Designing a small binder for a Streptomyces HxlR-type protein

A tryptophan stands out from a helix rich in alanine and leucine on our target, an HTH hxlR-type domain-containing protein from Streptomyces. An 82-residue minibinder lies against this helix. All structures here are predictions, and the outcomes are computed from them rather than measured.

Target sequence: MIMRELTMGNRRFDTLQVQTLASPQMLTNRLKRLEADGMIERRAYSVKPRRYEYHLAAKGEAFASVLLALRAWGETWCKEPGEGIAVHQIHTACGREVGLSGTVCEGCGEPFTVDEVRGELSAAFAREREDRSTAARQDAETRRT

Starting binder: MSESDDVVIIEILEEFFDVLFAGSKKSREAATKILDLIARILEEKGVKDYEAAAQEIAKILQKGEPPEKVLKRLEEFLKENS

Structure prediction before any mutation:
Amino acid sequence: MIMRELTMGNRRFDTLQVQTLASPQMLTNRLKRLEADGMIERRAYSVKPRRYEYHLAAKGEAFASVLLALRAWGETWCKEPGEGIAVHQIHTACGREVGLSGTVCEGCGEPFTVDEVRGELSAAFAREREDRSTAARQDAETRRT
Amino acid sequence: MSESDDVVIIEILEEFFDVLFAGSKKSREAATKILDLIARILEEKGVKDYEAAAQEIAKILQKGEPPEKVLKRLEEFLKENS
């Protein structure tokens, strides 16, 4: 769950908590273990106040390339005809779908790396995630007030 | 237990795959075996060079071949003397 969310660009504790449905303590422990294993690293993105994001470390980036390839392969071989794509892979350099070739963007013809791909959820999955974020924000505000 | 809740490669792969393909009616028997081989390769060959092992797995998958060919290539890679 955490590794998937990071490959989709969700790097902040509150976003990860909403999408993983973990308690704060469970999420903290899981992030610490991923960090200790070398999969992720914590990175400051603000200093006043000091705020952190989680990023893939070198080991995590290598693992993410396997996840990206596995997803593309699974869209081809692990679905029946007519079953829709859950996550579209967008080439950040050209804004088009990379397709299922795995090494060359079918939209622009250029090779790409894992850092040059952004996942874009289908409309159904995007709505579900947005509903989770809204509910979690409201719950957090209620609990803190 | 708590160790199985943290960083177990096969569990990450299975969770990732299930979220994307759980709604499909297609059999996953071959895919399950592929996930198992990927985890074993990363645990065994990744000790020396995780990036190289992961890159080779990705190359095998990126060929877009049917499950039986992917299984064969992963088994060959796992058995390679390194």
């Amino acid at each position: 769950m955490i590794m998937r969310e990071l490959t989709m660009g969700n790097r902040r504790f509150d976003t990860l908590q909403v999408q993983t449905l973990a308690s704060p303590q469970m999420l903290t422990n899981r992030l610490k273990r991923l960090e200790a294993d070398g999969m992720i690293e914590r990175r400051a993105y603000s200093v006043k106040p000091r705020r952190y994001e989680y990023h893939l470390a070198a080991k995590g980036e290598a693992f993410a390339s396997v996840l990206l390839a596995l997803r593309a392969w699974g869209e081809t071989w692990c679905k029946e005809p007519g079953e829709g794509i859950a996550v579209h892979q967008i080439h950040t350099a050209c804004g088009r779908e990379v397709g299922l070739s795995g090494t060359v963007c079918e939209g622009c013809g250029e090779p790409f790396t894992v850092d040059e791909v952004r996942g874009e959820l289908s409309a159904a999955f995007a709505r579900e995630r947005e509903d989770r974020s809204t509910a979690a924000r409201q719950d957090a505000e209620t609990r803190r007030t | 237990m708590s160790e199985s809740d943290d960083v177990v490669i096969i569990e990450i792969l299975e969770e990732f795959f299930d979220v994307l393909f759980a709604g499909s009616k297609k059999s996953r028997e071959a895919a399950t075996k592929i996930l198992d081989l990927i985890a074993r390769i990363l645990e065994e060959k990744g000790v020396k060079d995780y990036e190289a092992a992961a890159q080779e797995i990705a190359k095998i998958l990126q060929k877009g071949e049917p499950p039986e060919k992917v299984l064969k290539r992963l088994e060959e890679f796992l058995k390679e003397n390194s």

At the start, binder I34, L61, P67 and V70 surround that tryptophan, target W73, while the binder's first helix reaches across target M3, R4, F63, L70 and R71. Each candidate makes several changes to the template, the best design so far. Changes always refer to the binder, and they carry forward only when a candidate becomes the template.

1. Problem: What does V7R+E15T+F17M+L42K do to the starting design? Solution: It comes out far behind in the prediction, with no reliable placement on the target. In the template, binder V7 rests on target R33, L34 and D37, E15 on target M1, F17 on target L70 and C78, and L42 on target F63. Putting charges at two greasy contacts may be costly, but no single change can be blamed.

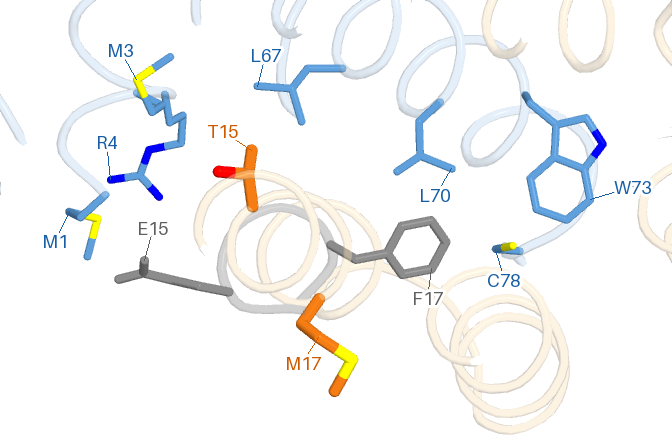
E15T and F17M overlaid on the template's pose near target M1, L70 and C78, with old side chains gray, new ones orange and target residues blue. Dashes in these pictures mark polar contacts in a single prediction; the description keeps to bonds found in a majority of the models.

2. Problem: How does E15K+E65D compare? Solution: Predicted affinity is about the same, so the template stays. Binder K15 leaves target M1 and sits near the like charge of target R30, apparently at little cost. Binder D65 keeps the hydrogen bonds to target W73 and W77, which makes sense because they come from its backbone.

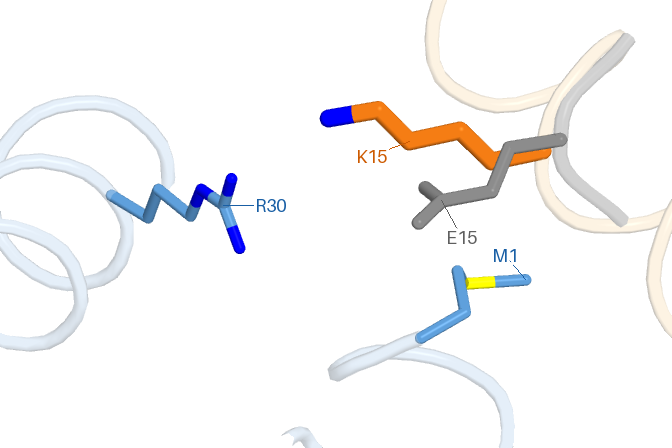
E15K with target M1 and R30.

3. Problem: Next comes V19E+A58W+P67S+V70Y; how does it fare? Solution: It is expected to reduce affinity greatly, and no dependable complex emerges. Binder V19 had touched target R4, and A58 only grazed target S65 and A69. Binder P67 and V70 had cradled target W73. Removing the proline while adding two large rings could disrupt that fit, though this is only an inference.

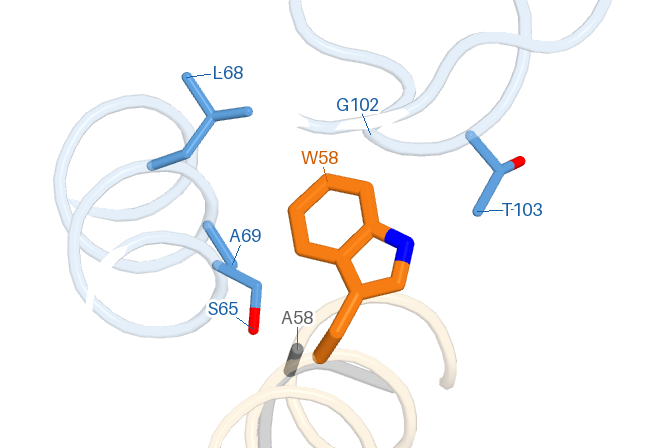
A58W overlaid on the template's pose near target S65, L68 and A69.

4. Problem: What follows from E15V+F21Y+Q62E+V70F? Solution: The candidate falls far behind in the prediction, and its position on the target is uncertain. The changes disturb binder E15 at target M1, F21 at target G74, E75 and K79, Q62 at target A69 and G102, and V70 at target W73. Like the previous candidate, it puts a ring at binder position 70, which hints at crowding without proving it.

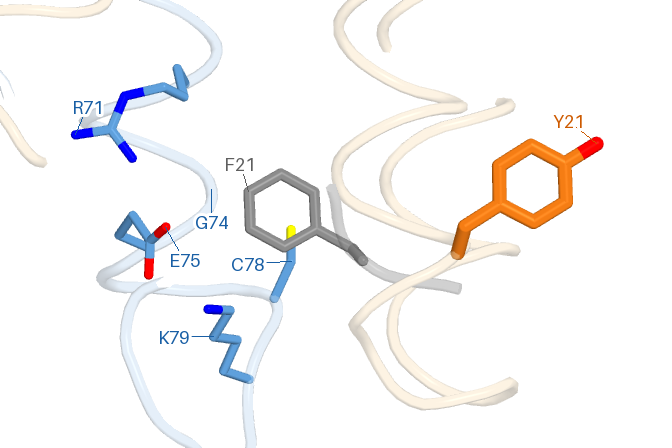
F21Y overlaid on the template's pose near target G74, E75 and K79.

5. Problem: Does D6S+V19I+E51L+F77Y shift the balance? Solution: The prediction is essentially level, and the template stands. Binder I19, in the first helix, adds target M1 and F125 to the valine's contact with target R4. Binder L51 touches target A62 as the glutamate did, while S6 and Y77 make no lasting contact. Touching more residues does not guarantee a gain.

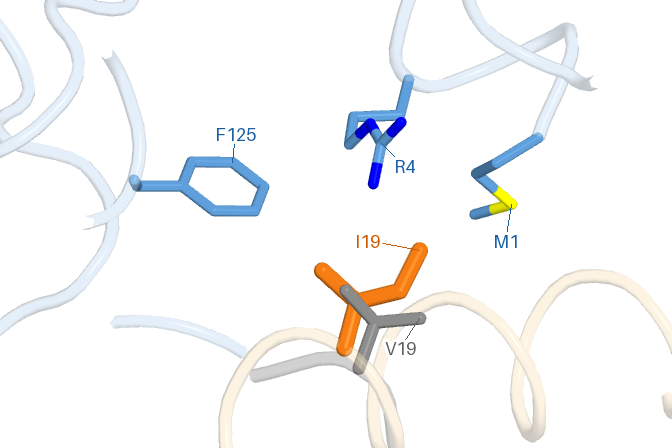
V19I with target M1, R4 and F125.

6. Problem: Where does I12L+L13G+A31N+Q62D land? Solution: It roughly ties with the template in the prediction and is set aside. Binder L12 keeps target F63 but loses M3, G13 gives up the leucine's contact with target F63, and N31 remains marginal. Binder D62, in the third helix, trades packing on target A69 for hydrogen bonds to target S101, G102 and T103. Gains and losses may cancel.

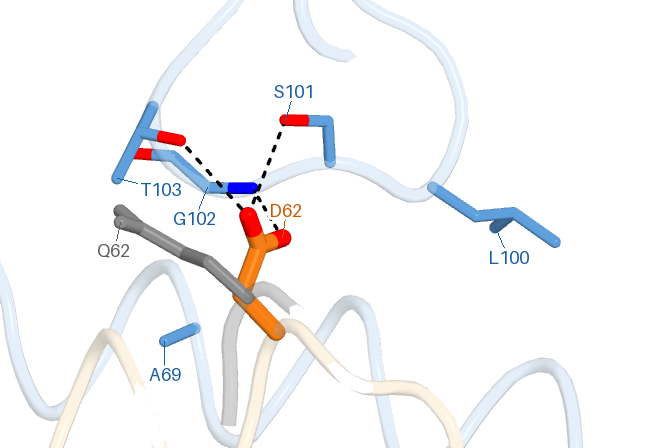
Q62D with target A69, S101, G102 and T103.

7. Problem: What is the effect of V19Y+Q62D? Solution: The pair is expected to enhance affinity and becomes the template. Where valine met only target R4, binder Y19 also reaches target F125, R129 and R132, and hydrogen-bonds to R129. Tyrosine suits such a patch, offering a flat face to arginine and phenylalanine and a hydroxyl for bonding. Binder D62 now only brushes target G102 and T103, so the tyrosine is the likelier contributor, although it is not tested alone.

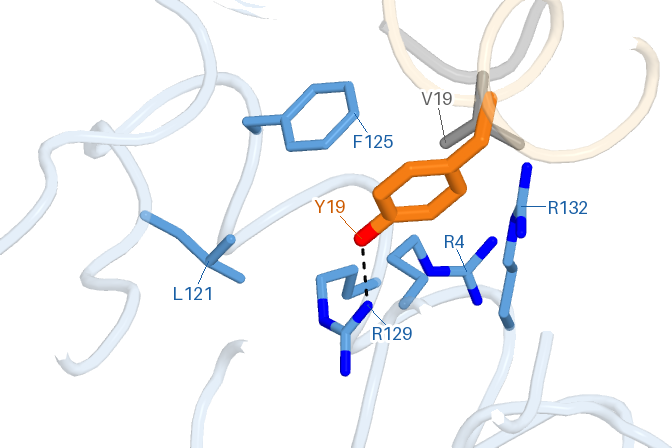
V19Y with target R4, F125, R129 and R132.

8. Problem: How does L20Y+S27A+A31S+D62Y perform? Solution: It comes out ahead in the prediction, and all four changes enter the template. Binder Y20 keeps the leucine's contacts with target R71 and V87, adds R4 and F125, and hydrogen-bonds to R71. Binder Y62 spreads over target A69, A72, L100, S101 and G102, a surface of mostly small residues that plausibly welcomes a ring. In the second helix, binder A27 gains target C78, while S31 makes no stable contact. Binder Y19 lets go of target R132. The credit belongs to the group.

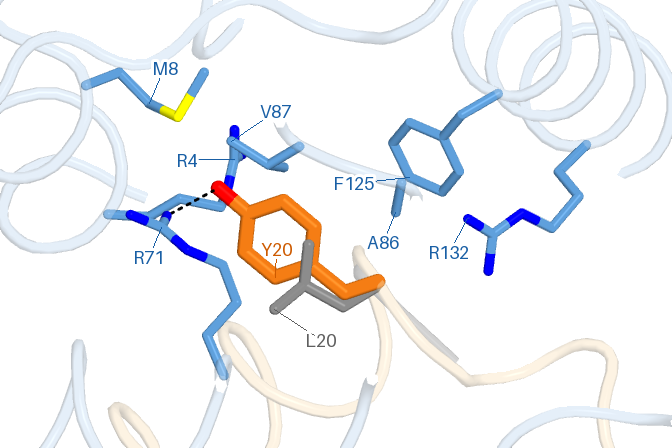
L20Y with target R4, R71, V87 and F125.

9. Problem: What happens to the first helix with I9M+I12F+F16I+D18E? Solution: Predicted affinity drops sharply. Binder M9 still meets target F63, F12 adds target M1 and I2, and E18 lacks a steady partner. However, binder I16 loses the phenylalanine's contacts with target R4 and R71, and binder Y20 loses its hydrogen bond to R71. The ring at position 16 may help organize this arginine patch.

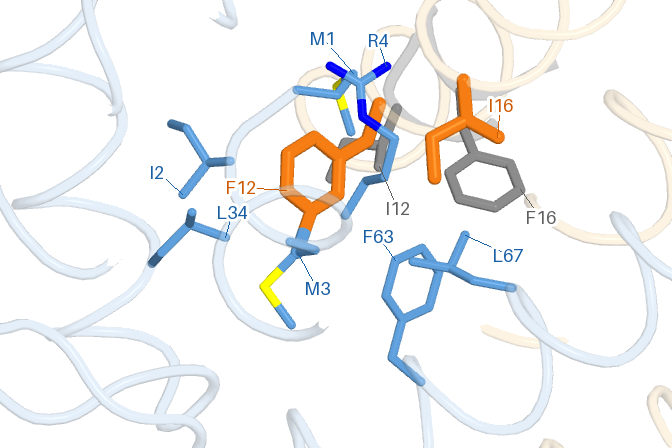
I12F and F16I with target M3, R4, F63 and L67.

10. Problem: What about V7E+F17I? Solution: This pair comes out far behind in the prediction. Binder E7, in the opening loop, abandons the valine's seat on target R33, L34 and D37, and binder D5 ends up near the like charge of target D37. Binder I17 retains target L70 but no longer reaches C78. Either the lost loop packing or the shorter side chain could be responsible.

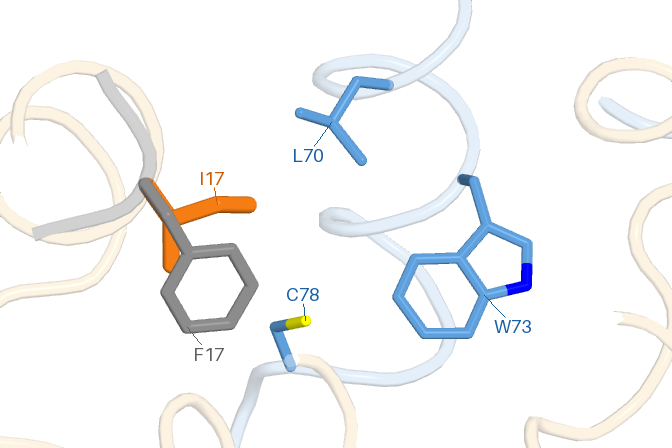
F17I with target L70, W73 and C78.

11. Problem: How do two loop changes, G23Y+G64V, play out? Solution: They are expected to reduce affinity. Binder Y23 only skims target E83 and E128, much as the glycine skimmed target R132. Binder V64 preserves the backbone hydrogen bond to target W77 and adds packing on T76. These contacts do not explain the loss; perhaps the loops need backbone angles that glycine adopts most easily.

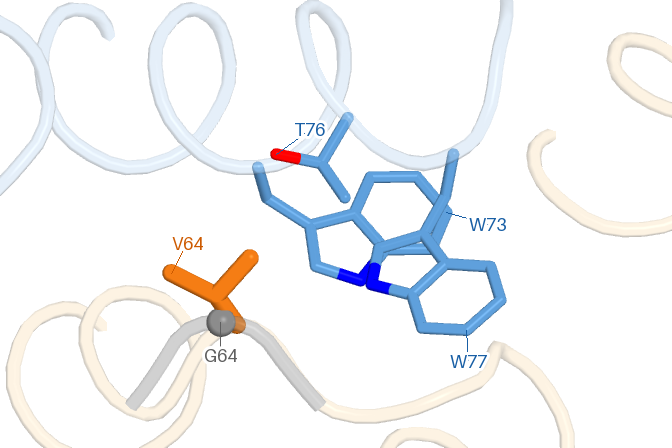
G64V with target W73, T76 and W77.

12. Problem: What does F16W+Y19D+F21Y+Y62W bring? Solution: The prediction puts it behind the template. Binder W16 adds target L70, Y21 hydrogen-bonds to target R71 and E75, and W62 adds target L68 and T103. Binder D19 forms a salt bridge with target R4 but surrenders the tyrosine's contacts with target F125 and R129, and binder Y20 also loses F125. A charge pair may be a poor substitute for that aromatic packing.

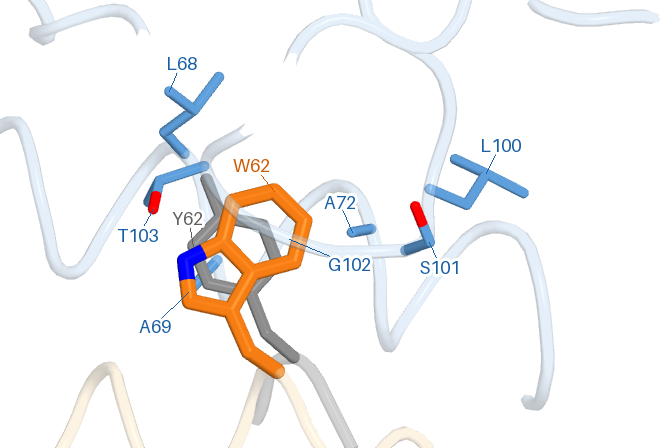
Y62W with target L68, A69, A72, L100 and T103.

13. Problem: How does the interface respond to F17G+Y20L+A27S+Y62Q? Solution: A large reduction in affinity is expected, and the binder shifts on the target. Binder G17 and L20 have no persistent contacts, S27 leaves target C78, and Q62 retains only a backbone hydrogen bond with target G102. Three changes restore starting residues, so this partly undoes earlier gains while also removing the ring that lay on target L70 and C78.

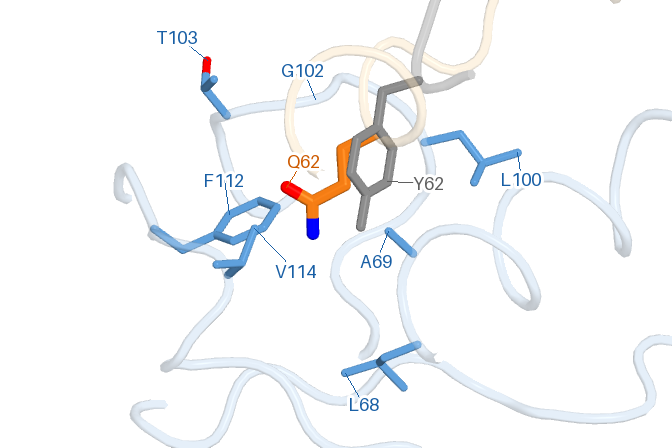
Y62Q with target A69, L100, G102 and T103.

14. Problem: What results from I12V+Y50F? Solution: It trails the template in the prediction. Binder V12 still touches target M3 and F63, and binder F50, in the third helix, still touches target K59, A62 and F63. The contacts offer no clear explanation, though losing a methyl group or a hydroxyl could subtly alter the fit.

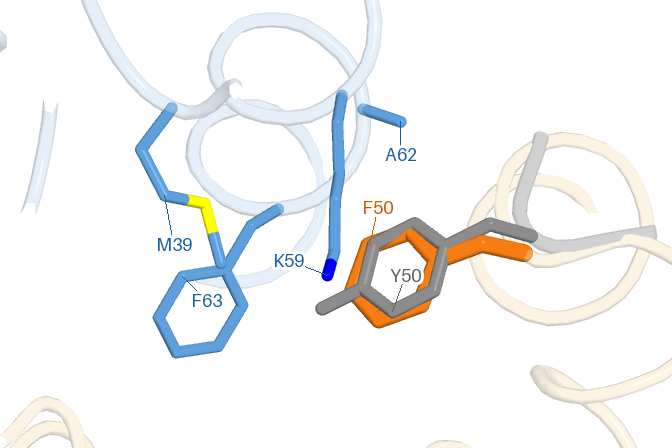
Y50F with target K59, A62 and F63.

15. Problem: How does A54K+A58E work out in the third helix? Solution: Affinity is expected to fall. Binder K54 adds target V66 to the alanine's contact with target A62. Binder E58, whose predecessor hardly touched the target, hydrogen-bonds to target S65 and leans on V66. Elsewhere, binder S24 loses its bond to the backbone of target C78. Long charged side chains may fit poorly where these helices lie close together.

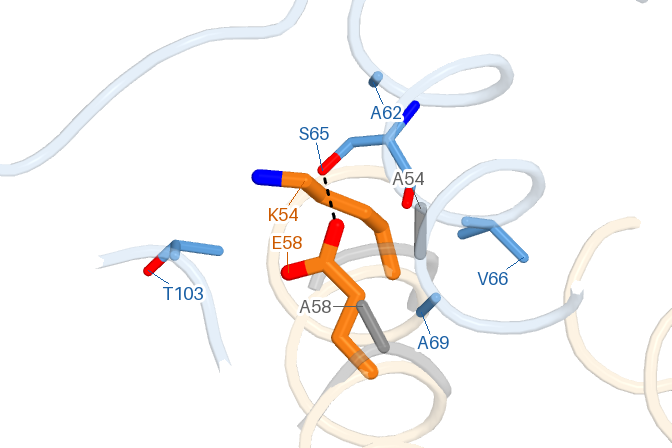
A54K and A58E with target A62, S65 and V66.

16. Problem: What comes of Y20E+G64F? Solution: The candidate ends up far behind in the prediction. Binder E20 forms salt bridges with target R4 and R71 but loses the tyrosine's packing on target V87 and F125. Binder F64 keeps its backbone bond to target W77 and gains A72, W73, L100 and S101, while binder Y62 loses target L100. Both the missing ring and the replaced glycine are plausible causes.

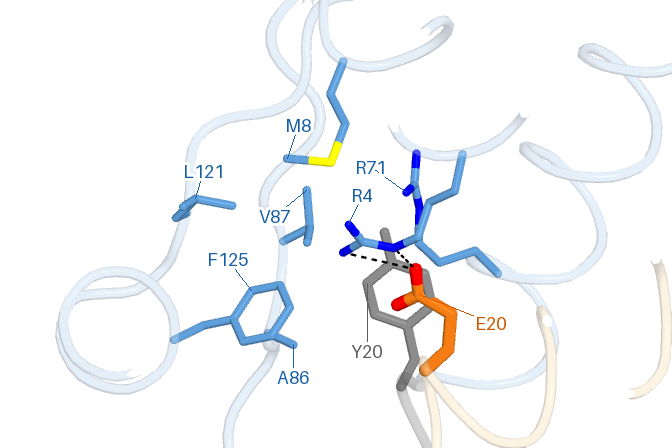
Y20E with target R4, R71, V87 and F125.

17. Problem: Where does Y20L+Y50Q stand? Solution: It is expected to reduce affinity, so the template remains. Binder L20 touches target R71, V87 and F125, but lacks the tyrosine's hydrogen bond and its contact with target R4. Binder Q50 keeps target K59 and loses A62 and F63. Both positions shed a ring, and their effects cannot be separated.

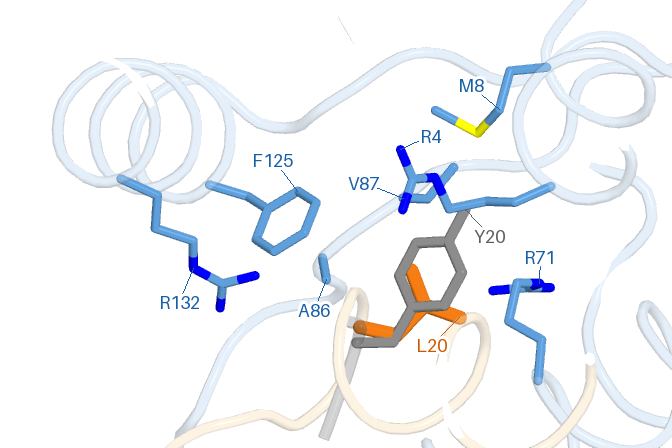
Y20L with target R4, R71, V87 and F125.

The best design overall is candidate 8, which carries V19Y+L20Y+S27A+A31S+Q62Y relative to the start. It comes out far ahead of the starting binder in the prediction, with a confidently modelled interface.

Final binder: MSESDDVVIIEILEEFFDYYFAGSKKAREASTKILDLIARILEEKGVKDYEAAAQEIAKILYKGEPPEKVLKRLEEFLKENS

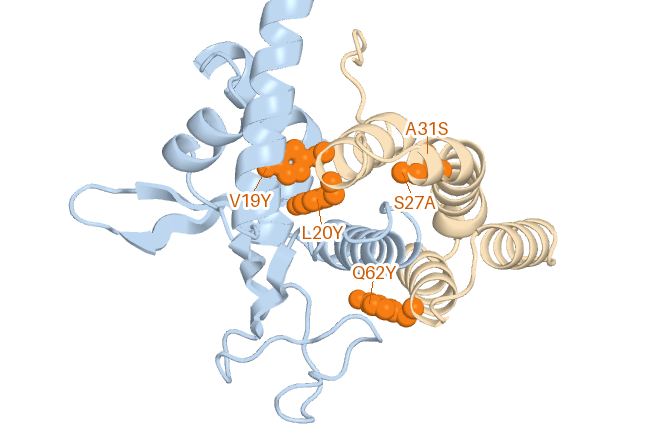
The final complex, with the target pale blue, the binder pale orange and side chains that differ from the start shown as orange spheres.

What, then, does this target want? Because changes come in groups, the advice for each position is an inference. The predictions favor aromatic side chains against the arginine-rich patch: binder F16, Y19 and Y20 together cover target R4, R71, F125 and R129, with both tyrosines adding hydrogen bonds. They also favor binder Y62 on the surface around target A69 and L100, and Y50 beside target K59 and F63.

Around these, the predictions favor keeping the nonpolar contacts: binder V7 on target L34, I12 on target M3 and F63, F17 on target L70 and C78, A27 on target C78, and P67 and V70 against target W73. Binder position 64 seems best left as glycine, and positions 54 and 58 as alanine. Positions 15, 51 and 65 appear more forgiving.

The predictions disfavor candidates that shrink binder F16 or F17, put a charge at position 7 or a ring at position 70, or exchange the tyrosines at 19 and 20 for acids, even when those acids form salt bridges.